# Designing a minibinder against a TRAM domain protein

An exposed strand edge offers backbone hydrogen bonds, the helix beside it presents greasy side chains, and charged and polar groups surround both. A binder has to reconcile these chemistries at this site on the TRAM domain protein of Leptospira interrogans. All structures and outcomes here come from computation, not measurement.

Target sequence: MKSDSEGHKSSSKIQIHKGKILLKPRSWVNLGYSIANSEKETFFLKNAIPGETVDTVLLKRSGSLFWGVASEIQEVSSERISSDCSIFPRCGGCSYRHVSYQKELEIKKFLLQETLEHFLSKKHIQIPEIEILSGDPNGYRNTAQIQLGFAGNQRLAGFYEEFSHSIVNLPEEGCKNLPQEMNFAFAEFLKQEVKGSKQILKSKTLSFRLEGTKVISYKKNR

Starting minibinder, 91 residues: GFFPYNPHEVFRVRFPIDDDHTLTFEFPIPEFSGGDESSARLSFSDSDNLSDNDREAILEVLLAMMQLYAKSFDNDDPIEEFLEIYDSLFR

Predicted starting complex, target first:
């Protein structure tokens, strides 16, 4: 029986806090999102940990499905850490910088196990043993594609925001996912850009690839 | 687009097929290991003395893992190695 004055209205209706949607994510899903529900809507939230209460900025909608990002955390999980990257979560390049790497691995293992249990329970296949093997959480990328653009007169060089072609500038030290050699190559590119290369003004991307210790770079007009 | 997984992260999933046989999948996230190659790997502990029930169980596991991989990455390129192992078991 539902009483309109006494029911669980806060768990089933959208709440607003300081002009933003207030949500309580309940579990992890793929790609570093956590999921929250209202009465009829489903929200996939970046920069949000299950059990928190978060103010949300919406990024994308598809029917009753919404994608957003936590902009402020009203009830903070003990698993939350300060990101070691100043452009997280605006940058679309990382999904887990709000938790430790060890927790990130635990989340990925949990999600794979849930997926396997779901598929295998219907097929009478014994639940398998799952391990995750890991390496260095930083410097692991051998290639990068950096987006180039402008905000007014300001040159932008970096990665897109989620669900957007808006470019977030990489910080001067570069991206922690890139090897040091690539970050040095990016810094050198920025110095040349300050000198006003017209060729750079027409390029849409700057691509890097690491071969041994040597960085190969090229520009694309896509 | 932008691939969210560290390519040095490898899931190792071991399916016991029977007392003597284990099917092992290792599937790293490939696009960031410095090359153009898919690196999903499949290994099997011992192909000798596989029963028909074992072969059928292996097929069901392979199909489930192919579906999982395709769903996770929306492409089929990394699972050709799965099909090669299946073909070798059933030829």
């Amino acid at each position: 029986m539902k009483s309109d004055s006494e029911g669980h209205k806060s768990s089933s209706k959208i709440q607003i806090h300081k002009g933003k949607i207030l949500l309580k994510p309940r579990s992890w899903v793929n790609l570093g999102y956590s999921i929250a529900n209202s009465e009829k809507e489903t929200f996939f939230l970046k920069n949000a940990i299950p059990g928190e209460t978060v103010d949300t900025v919406l990024l994308k909608r598809s029917g009753s499905l919404f994608w957003g990002v936590a902009s402020e955390i009203q009830e903070v999980s003990s698993e939350r850490i300060s990101s070691d990257c100043s452009i997280f979560p605006r940058c679309g390049g990382c999904s887990y910088r709000h938790v430790s790497y060890q927790k990130e691995l635990e989340i990925k293992k949990f999600l794979l196990q849930e997926t396997l249990e779901h598929f295998l329970s219907k097929k009478h296949i014994q639940i398998p043993e799952i391990e995750i093997l890991s390496g260095d959480p930083n410097g692991y990328r051998n290639t990068a594609q950096i987006q180039l653009g402008f905000a007014g007169n300001q040159r932008l060089a970096g990665f897109y925001e989620e669900f957007s072609h808006s470019i977030v500038n990489l910080p001067e030290e570069g991206c922690k996912n890139l090897p040091q050699e690539m970050n040095f190559a990016f810094a050198e590119f920025l110095k040349q850009e300050v000198k006003g290369s017209k060729q750079i003004l027409k390029s849409k991307t700057l691509s890097f690839r690491l071969e041994g210790t040597k960085v190969i770079s090229y520009k694309k007009n896509r | 687009g932008f691939f969210p997984y560290n390519p040095h992260e490898v899931f190792r999933v071991r399916f016991p097929i029977d007392d003597d046989h284990t099917l092992t999948f290792e599937f790293p996230i490939p696009e960031f290991s410095g090359g153009d190659e898919s690196s999903a790997r499949l290994s099997f502990s011992d192909s000798d003395n596989l029963s028909d029930n074992d072969r059928e169980a292996i097929l069901e596991v392979l199909l489930a893992m192919m579906q999982l991989y395709a769903k996770s990455f929306d492409n089929d390129d990394p699972i050709e190695e799965f099909l090669e192992i299946y073909d070798s078991l059933f030829r």

The binder's first strand pairs with target Glu129, Glu131 and Leu133. Its N-terminal loop lies by target Tyr140 and Arg141, and its first helix meets target Leu116, Phe119 and Lys123. Every replacement is in the binder, and each round is compared with the running best, initially the starting design.

## The paired strand and its flanks

Round 1 changes Phe2 to Glu in the N-terminal loop and Val13 to Met in the first strand, which is predicted to be damaging. Phe2 originally rests on target Gly93 and Arg141, and Val13 on target Pro128 and Ile130. The variant cannot be placed reliably, so loss of the ring and crowding by methionine are only possible causes.

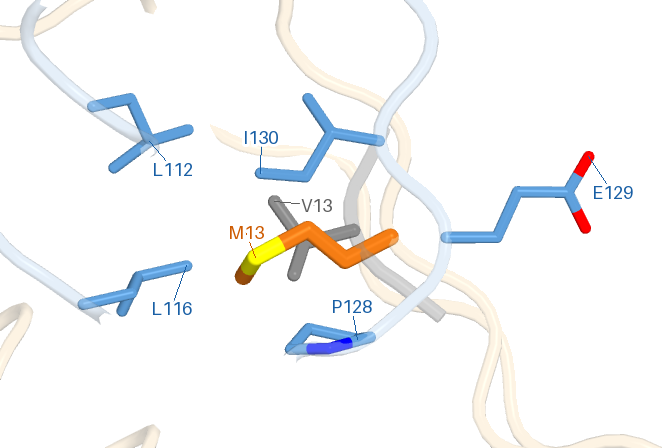
Val13 to Met, with the old side chain gray, the new one orange, and target residues including Pro128 and Ile130 blue. These views use one predicted model apiece and draw its polar contacts as dashes; a bond that most other predictions lack is treated as absent in the text.

In round 2, Val13 to Ala, Glu31 to Asp in a loop and Glu60 to Asn in the first helix are predicted to be tolerated. Alanine keeps target Pro128 but no longer reaches Ile130, and the other two positions have only glancing contacts to lose. With no gain, the set is not kept.

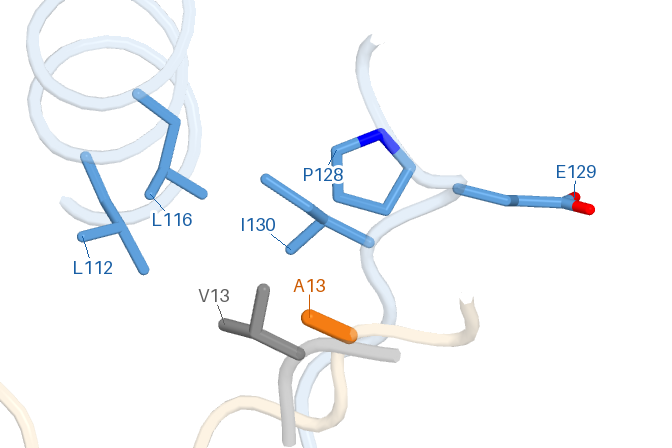
Val13 to Ala beside target Pro128 and Ile130.

Round 3 pairs Gly34 to Val in a loop with Ala64 to Gln in the first helix, and the predicted effect is damaging. Gly34 has no lasting target contact, while Ala64 sits against target Lys123. No dependable complex emerges. Glutamine may be too large, or the loop may need glycine's flexibility.

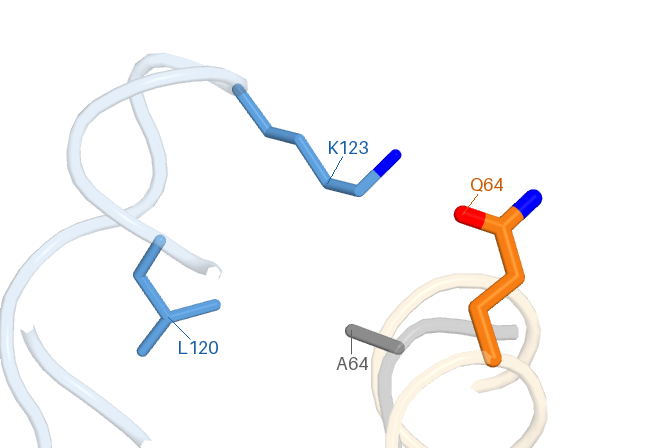
Ala64 to Gln near target Leu120 and Lys123, with the variant laid onto the earlier design's pose.

The loop replacements of round 4, Phe3 to Val and Phe32 to Pro, are predicted to be tolerated and are not carried forward. Position 3 keeps its hydrogen bond to target Arg141, plausibly because a backbone bond needs no particular side chain. Proline trades faint contact with target Tyr140 and Asn142 for packing against Leu31.

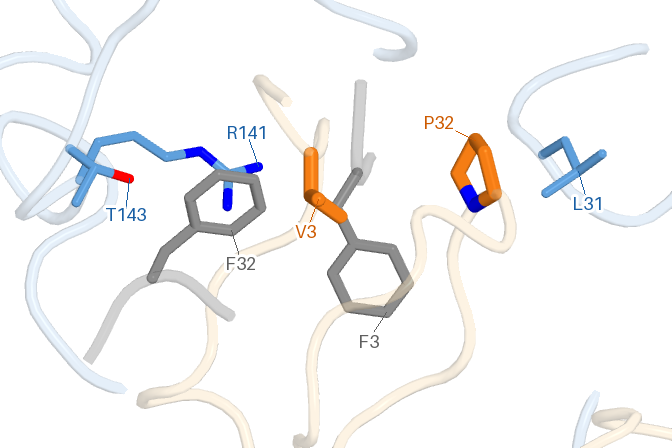
Phe3 to Val and Phe32 to Pro with target Leu31, Arg141 and Thr143.

Round 5 changes Arg12 to Lys and Phe15 to Arg in the first strand, and Gln67 to Met in the first helix. Together they are predicted to be severely damaging. In the running best, Arg12 makes a backbone hydrogen bond and a salt bridge with target Glu131, Phe15 lies against target Leu120, Ile125 and Pro128, and Gln67 only grazes the target. The variant has no reliable placement, though putting a charge among Phe15's nonpolar partners is a likely cost.

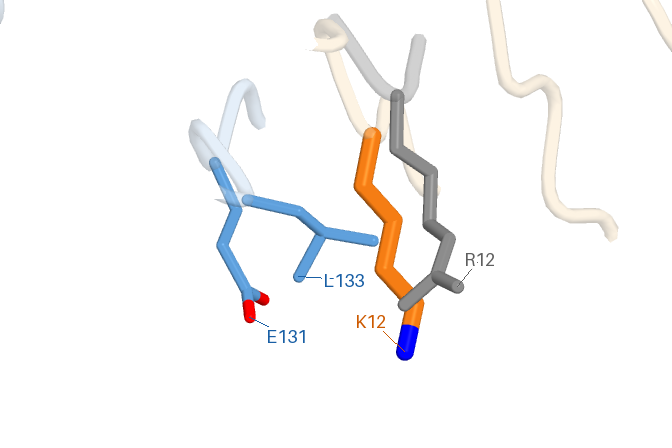
Arg12 to Lys beside target Glu131 and Leu133.

## The target helix and strand edge

Round 6 brings His8 to Arg in the N-terminal loop, Phe11 to Tyr in the first strand and Leu68 to Phe in the first helix. The combination is predicted to be advantageous and becomes the running best.

Arg8 keeps histidine's contact with target Tyr140 and adds a hydrogen bond to the backbone of target Asp136. Tyr11 preserves the ring's packing against target Lys108, Leu112 and Ile132 and gains a hydrogen bond to the Lys108 backbone, as its added hydroxyl allows. Position 68 leaves target Phe119 for Leu111, Leu112 and Thr115, a largely nonpolar surface suited to a broad ring, and its backbone bonds to target Asn30. The binder also shifts, drawing its Phe15 away from target Leu120 and Ile125. No single replacement can take the credit.

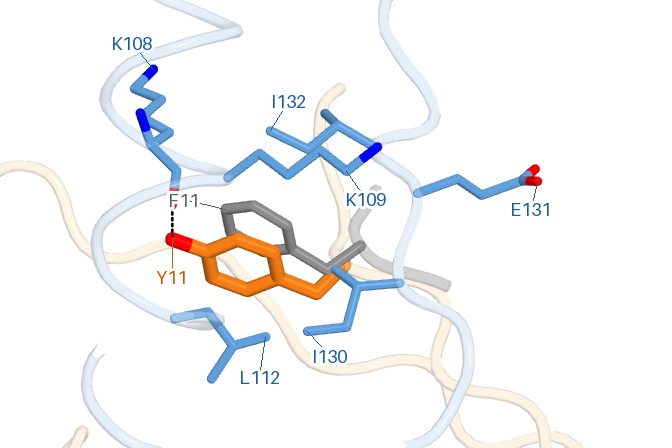
Phe11 to Tyr among target Lys108, Leu112 and Ile132.

Round 7 changes Val10 to Thr and Arg14 to Glu, both in the first strand. Predicted to be advantageous, the pair joins the running best. Threonine, branched like valine and comfortable in a strand, keeps the backbone pairing with target Leu133 but loses the packing there. Glu14 gives up arginine's backbone bond to target Glu129 and its salt bridge to Glu131. Meanwhile, binder Glu9 gains contact with target Ile132, and binder Tyr11 and Val13 with target Ile130. Closer seating of the strand may outweigh the local losses.

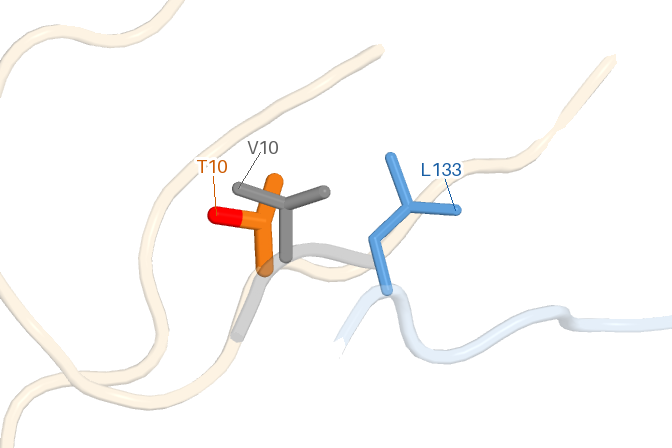
Val10 to Thr beside target Leu133.

Phe68 to Tyr and Ser72 to Asn, the first-helix replacements of round 8, are predicted to be tolerated. Tyrosine covers target Leu111, Leu112 and Thr115 as phenylalanine does, and position 72 still bonds to target Asn30, now through its backbone. The running best is unchanged.

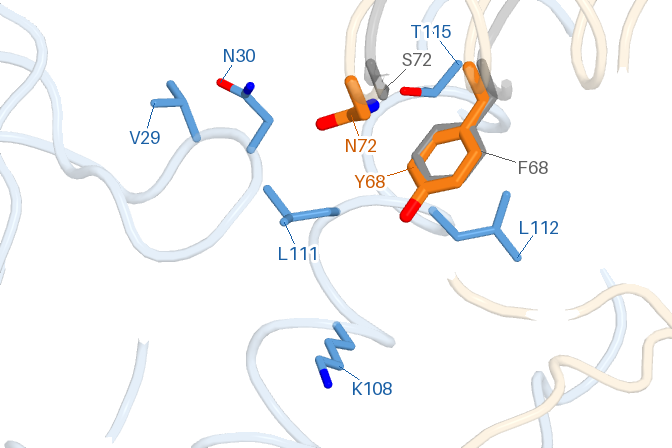
Phe68 to Tyr and Ser72 to Asn with target Asn30, Leu111, Leu112 and Thr115.

## The loop around target Tyr140 and the patch around Pro128

Round 9 alters the N-terminal loop with Phe3 to Val, Asn6 to Thr and Arg8 to Tyr, a set predicted to be damaging. In the running best, Arg8 now lies against target Tyr101, Pro137 and Tyr140, bonds to the Pro137 backbone and forms a salt bridge with target Glu104. Tyrosine keeps none of this. Thr6 loses asparagine's bond to the target Tyr140 backbone, and the binder shifts. These polar losses seem likelier causes than Val3, which is tolerated in round 4.

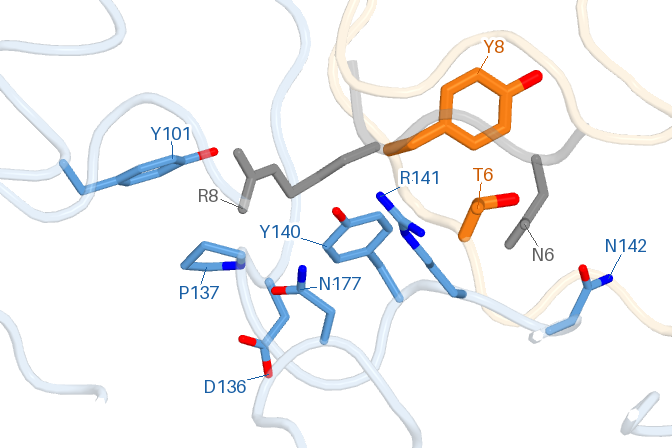
Arg8 to Tyr and Asn6 to Thr near target Tyr101, Pro137, Tyr140 and Asn142.

For round 10, Asn6 to Ser and Phe15 to Pro accompany Lys71 to Arg in the first helix, with a predicted effect that is damaging. Serine loses target Tyr140 and Asn142, and proline loses Phe15's current partners, target Leu116, Leu120 and Pro128. Position 71 has no stable partner either way. The binder docks differently, perhaps partly because proline lacks a backbone NH and suits strands poorly.

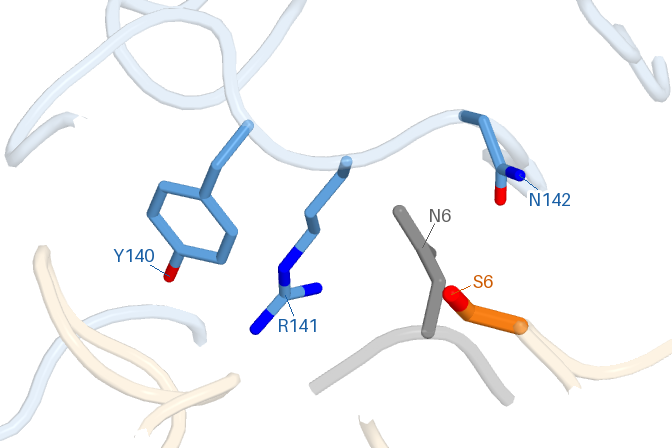
Asn6 to Ser beside target Tyr140, Arg141 and Asn142.

Round 11 combines Arg8 to Leu, Val13 to Trp and Ala64 to Phe, and is predicted to be highly damaging. Without a trustworthy complex, only the old contacts offer clues. Leucine cannot reproduce arginine's salt bridge or side-chain hydrogen bonding. Large rings may also fail to fit where Val13 meets target Pro128 and Ile130, and where Ala64 meets target Phe119 and Leu120.

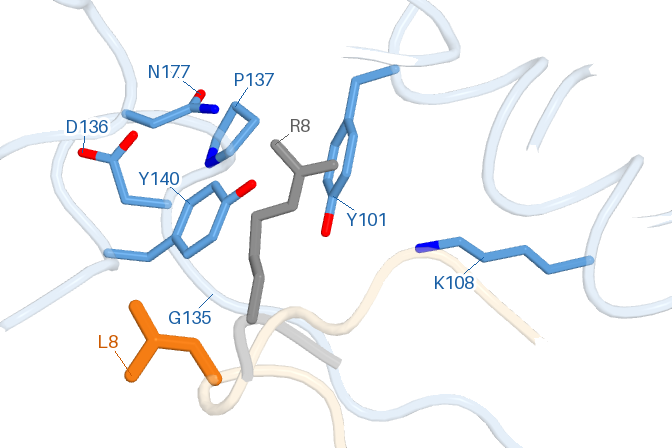
Arg8 to Leu near target Tyr101, Pro137 and Tyr140.

## The binder helix and neighbouring positions

In round 12, Phe15 to Tyr, Phe32 to Tyr and Glu60 to Val are predicted to be severely damaging. Tyr15 leaves target Leu116 and Leu120 and merely brushes Pro128, suggesting that a hydroxyl suits this greasy patch poorly. Tyr32 moves from target Arg141 to bond with the Gly93 backbone. Val60 rests against target Leu120 and Ile125 but forfeits the salt bridge to Lys123. The new contacts apparently do not repay the losses.

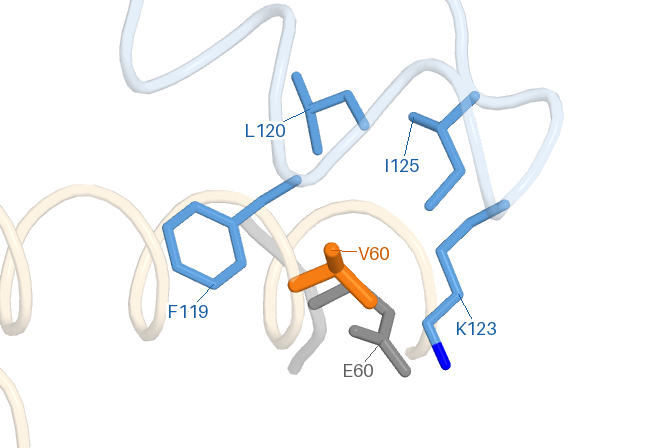
Glu60 to Val among target Phe119, Leu120, Lys123 and Ile125.

Round 13 changes Leu42 to Ile in the third strand, and Val61 to Thr and Gln67 to His in the first helix. The set is predicted to be advantageous and enters the running best. Position 42 has no steady target partner before or after, Thr61 loosens valine's contact with target Ile125, and His67 leans on target Phe119 as glutamine does. These contacts do not explain the gain.

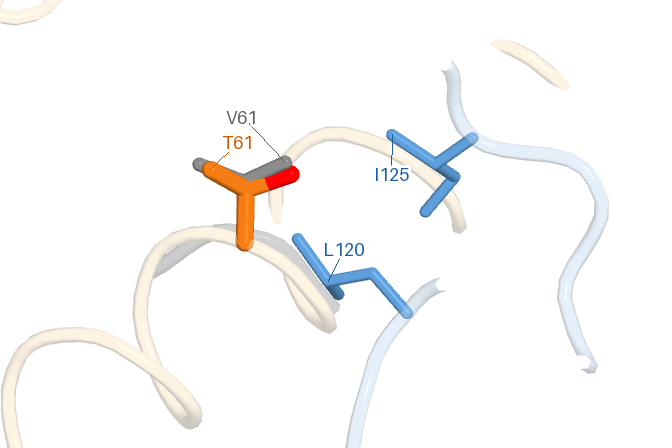
Val61 to Thr beside target Leu120 and Ile125.

Ser39 to Val in a loop and Leu63 to Arg in the first helix make up round 14, which is predicted to be damaging. Neither position engages the target steadily in either design, so the effect is probably indirect. Elsewhere, binder Glu31 leaves target Tyr140 and Arg141 for a salt bridge with Lys108, close to the like charge of target Glu104.

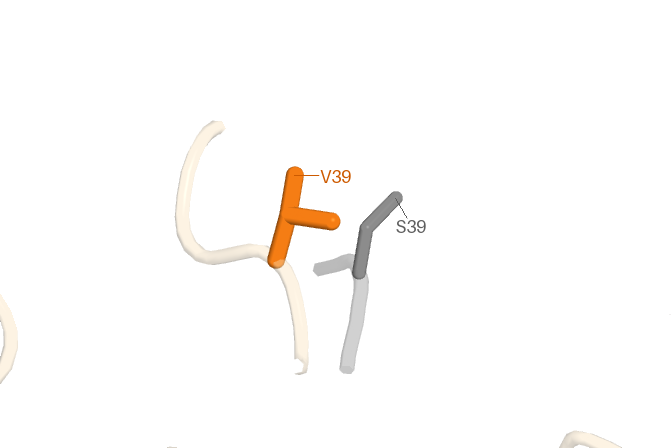
Ser39 to Val, with no target residue close enough to draw.

Round 15 joins Val13 to Met with the loop replacements Gly34 to Glu and Gly35 to Thr, and the predicted result is damaging. Methionine keeps target Pro128 and Ile130, but binder Tyr11 loses target Ile130 and binder Phe15 loses target Leu116 and Leu120. The longer side chain may lift its neighbours away. Positions 34 and 35 still lack steady contacts, though removing their glycines could strain the loop.

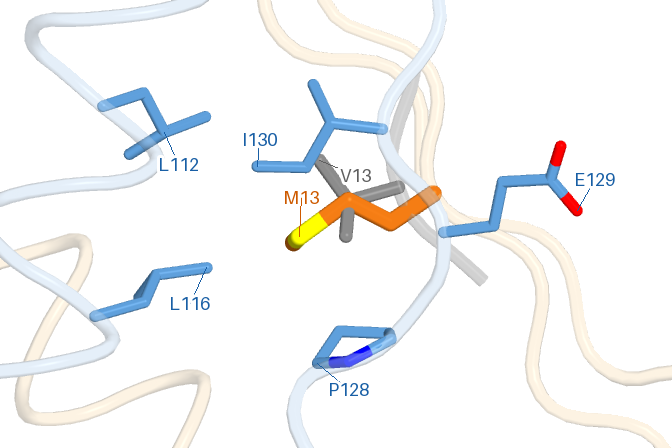
Val13 to Met near target Leu116, Pro128 and Ile130.

## The whole interface

The overall best is the round 13 design, predicted to be far better than the start. It carries His8 to Arg, Val10 to Thr, Phe11 to Tyr, Arg14 to Glu, Leu42 to Ile, Val61 to Thr, Gln67 to His and Leu68 to Phe.

Final sequence: GFFPYNPRETYRVEFPIDDDHTLTFEFPIPEFSGGDESSARISFSDSDNLSDNDREAILETLLAMMHFYAKSFDNDDPIEEFLEIYDSLFR

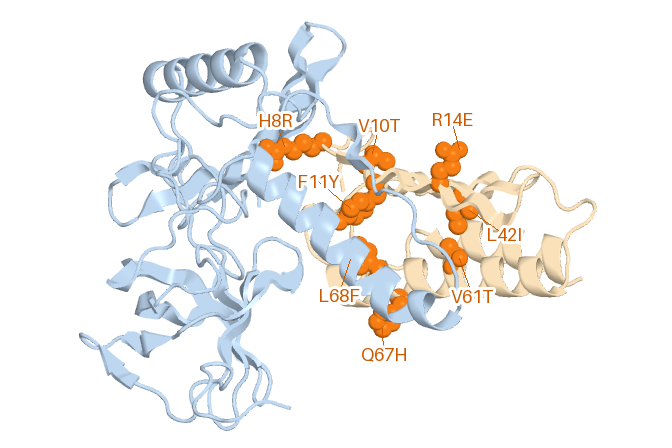
The final complex, with the target pale blue, the binder pale orange and side chains that differ from the start as orange spheres.

Because every round bundles replacements, preferences at single positions are inferences. The predictions favor a binder strand whose positions 10 and 12 pair with the backbone of target Leu133 and Glu131. Along it they favor Tyr11 against target Lys108 and Leu112, a compact residue at 13, and Phe15 against target Leu116, Leu120 and Pro128. Binder Arg8 and Glu9 supply complementary charges for target Glu104 and Lys108.

On the binder helix, the predictions favor a small Ala64 and an aromatic ring at 68, supported by Glu60 opposite target Lys123 and a polar residue at 72 by target Asn30. They disfavor bulk at binder positions 13 and 64, charge, hydroxyl or proline at 15, loss of the polar contacts at 6 and 8, and possibly removal of the loop glycines.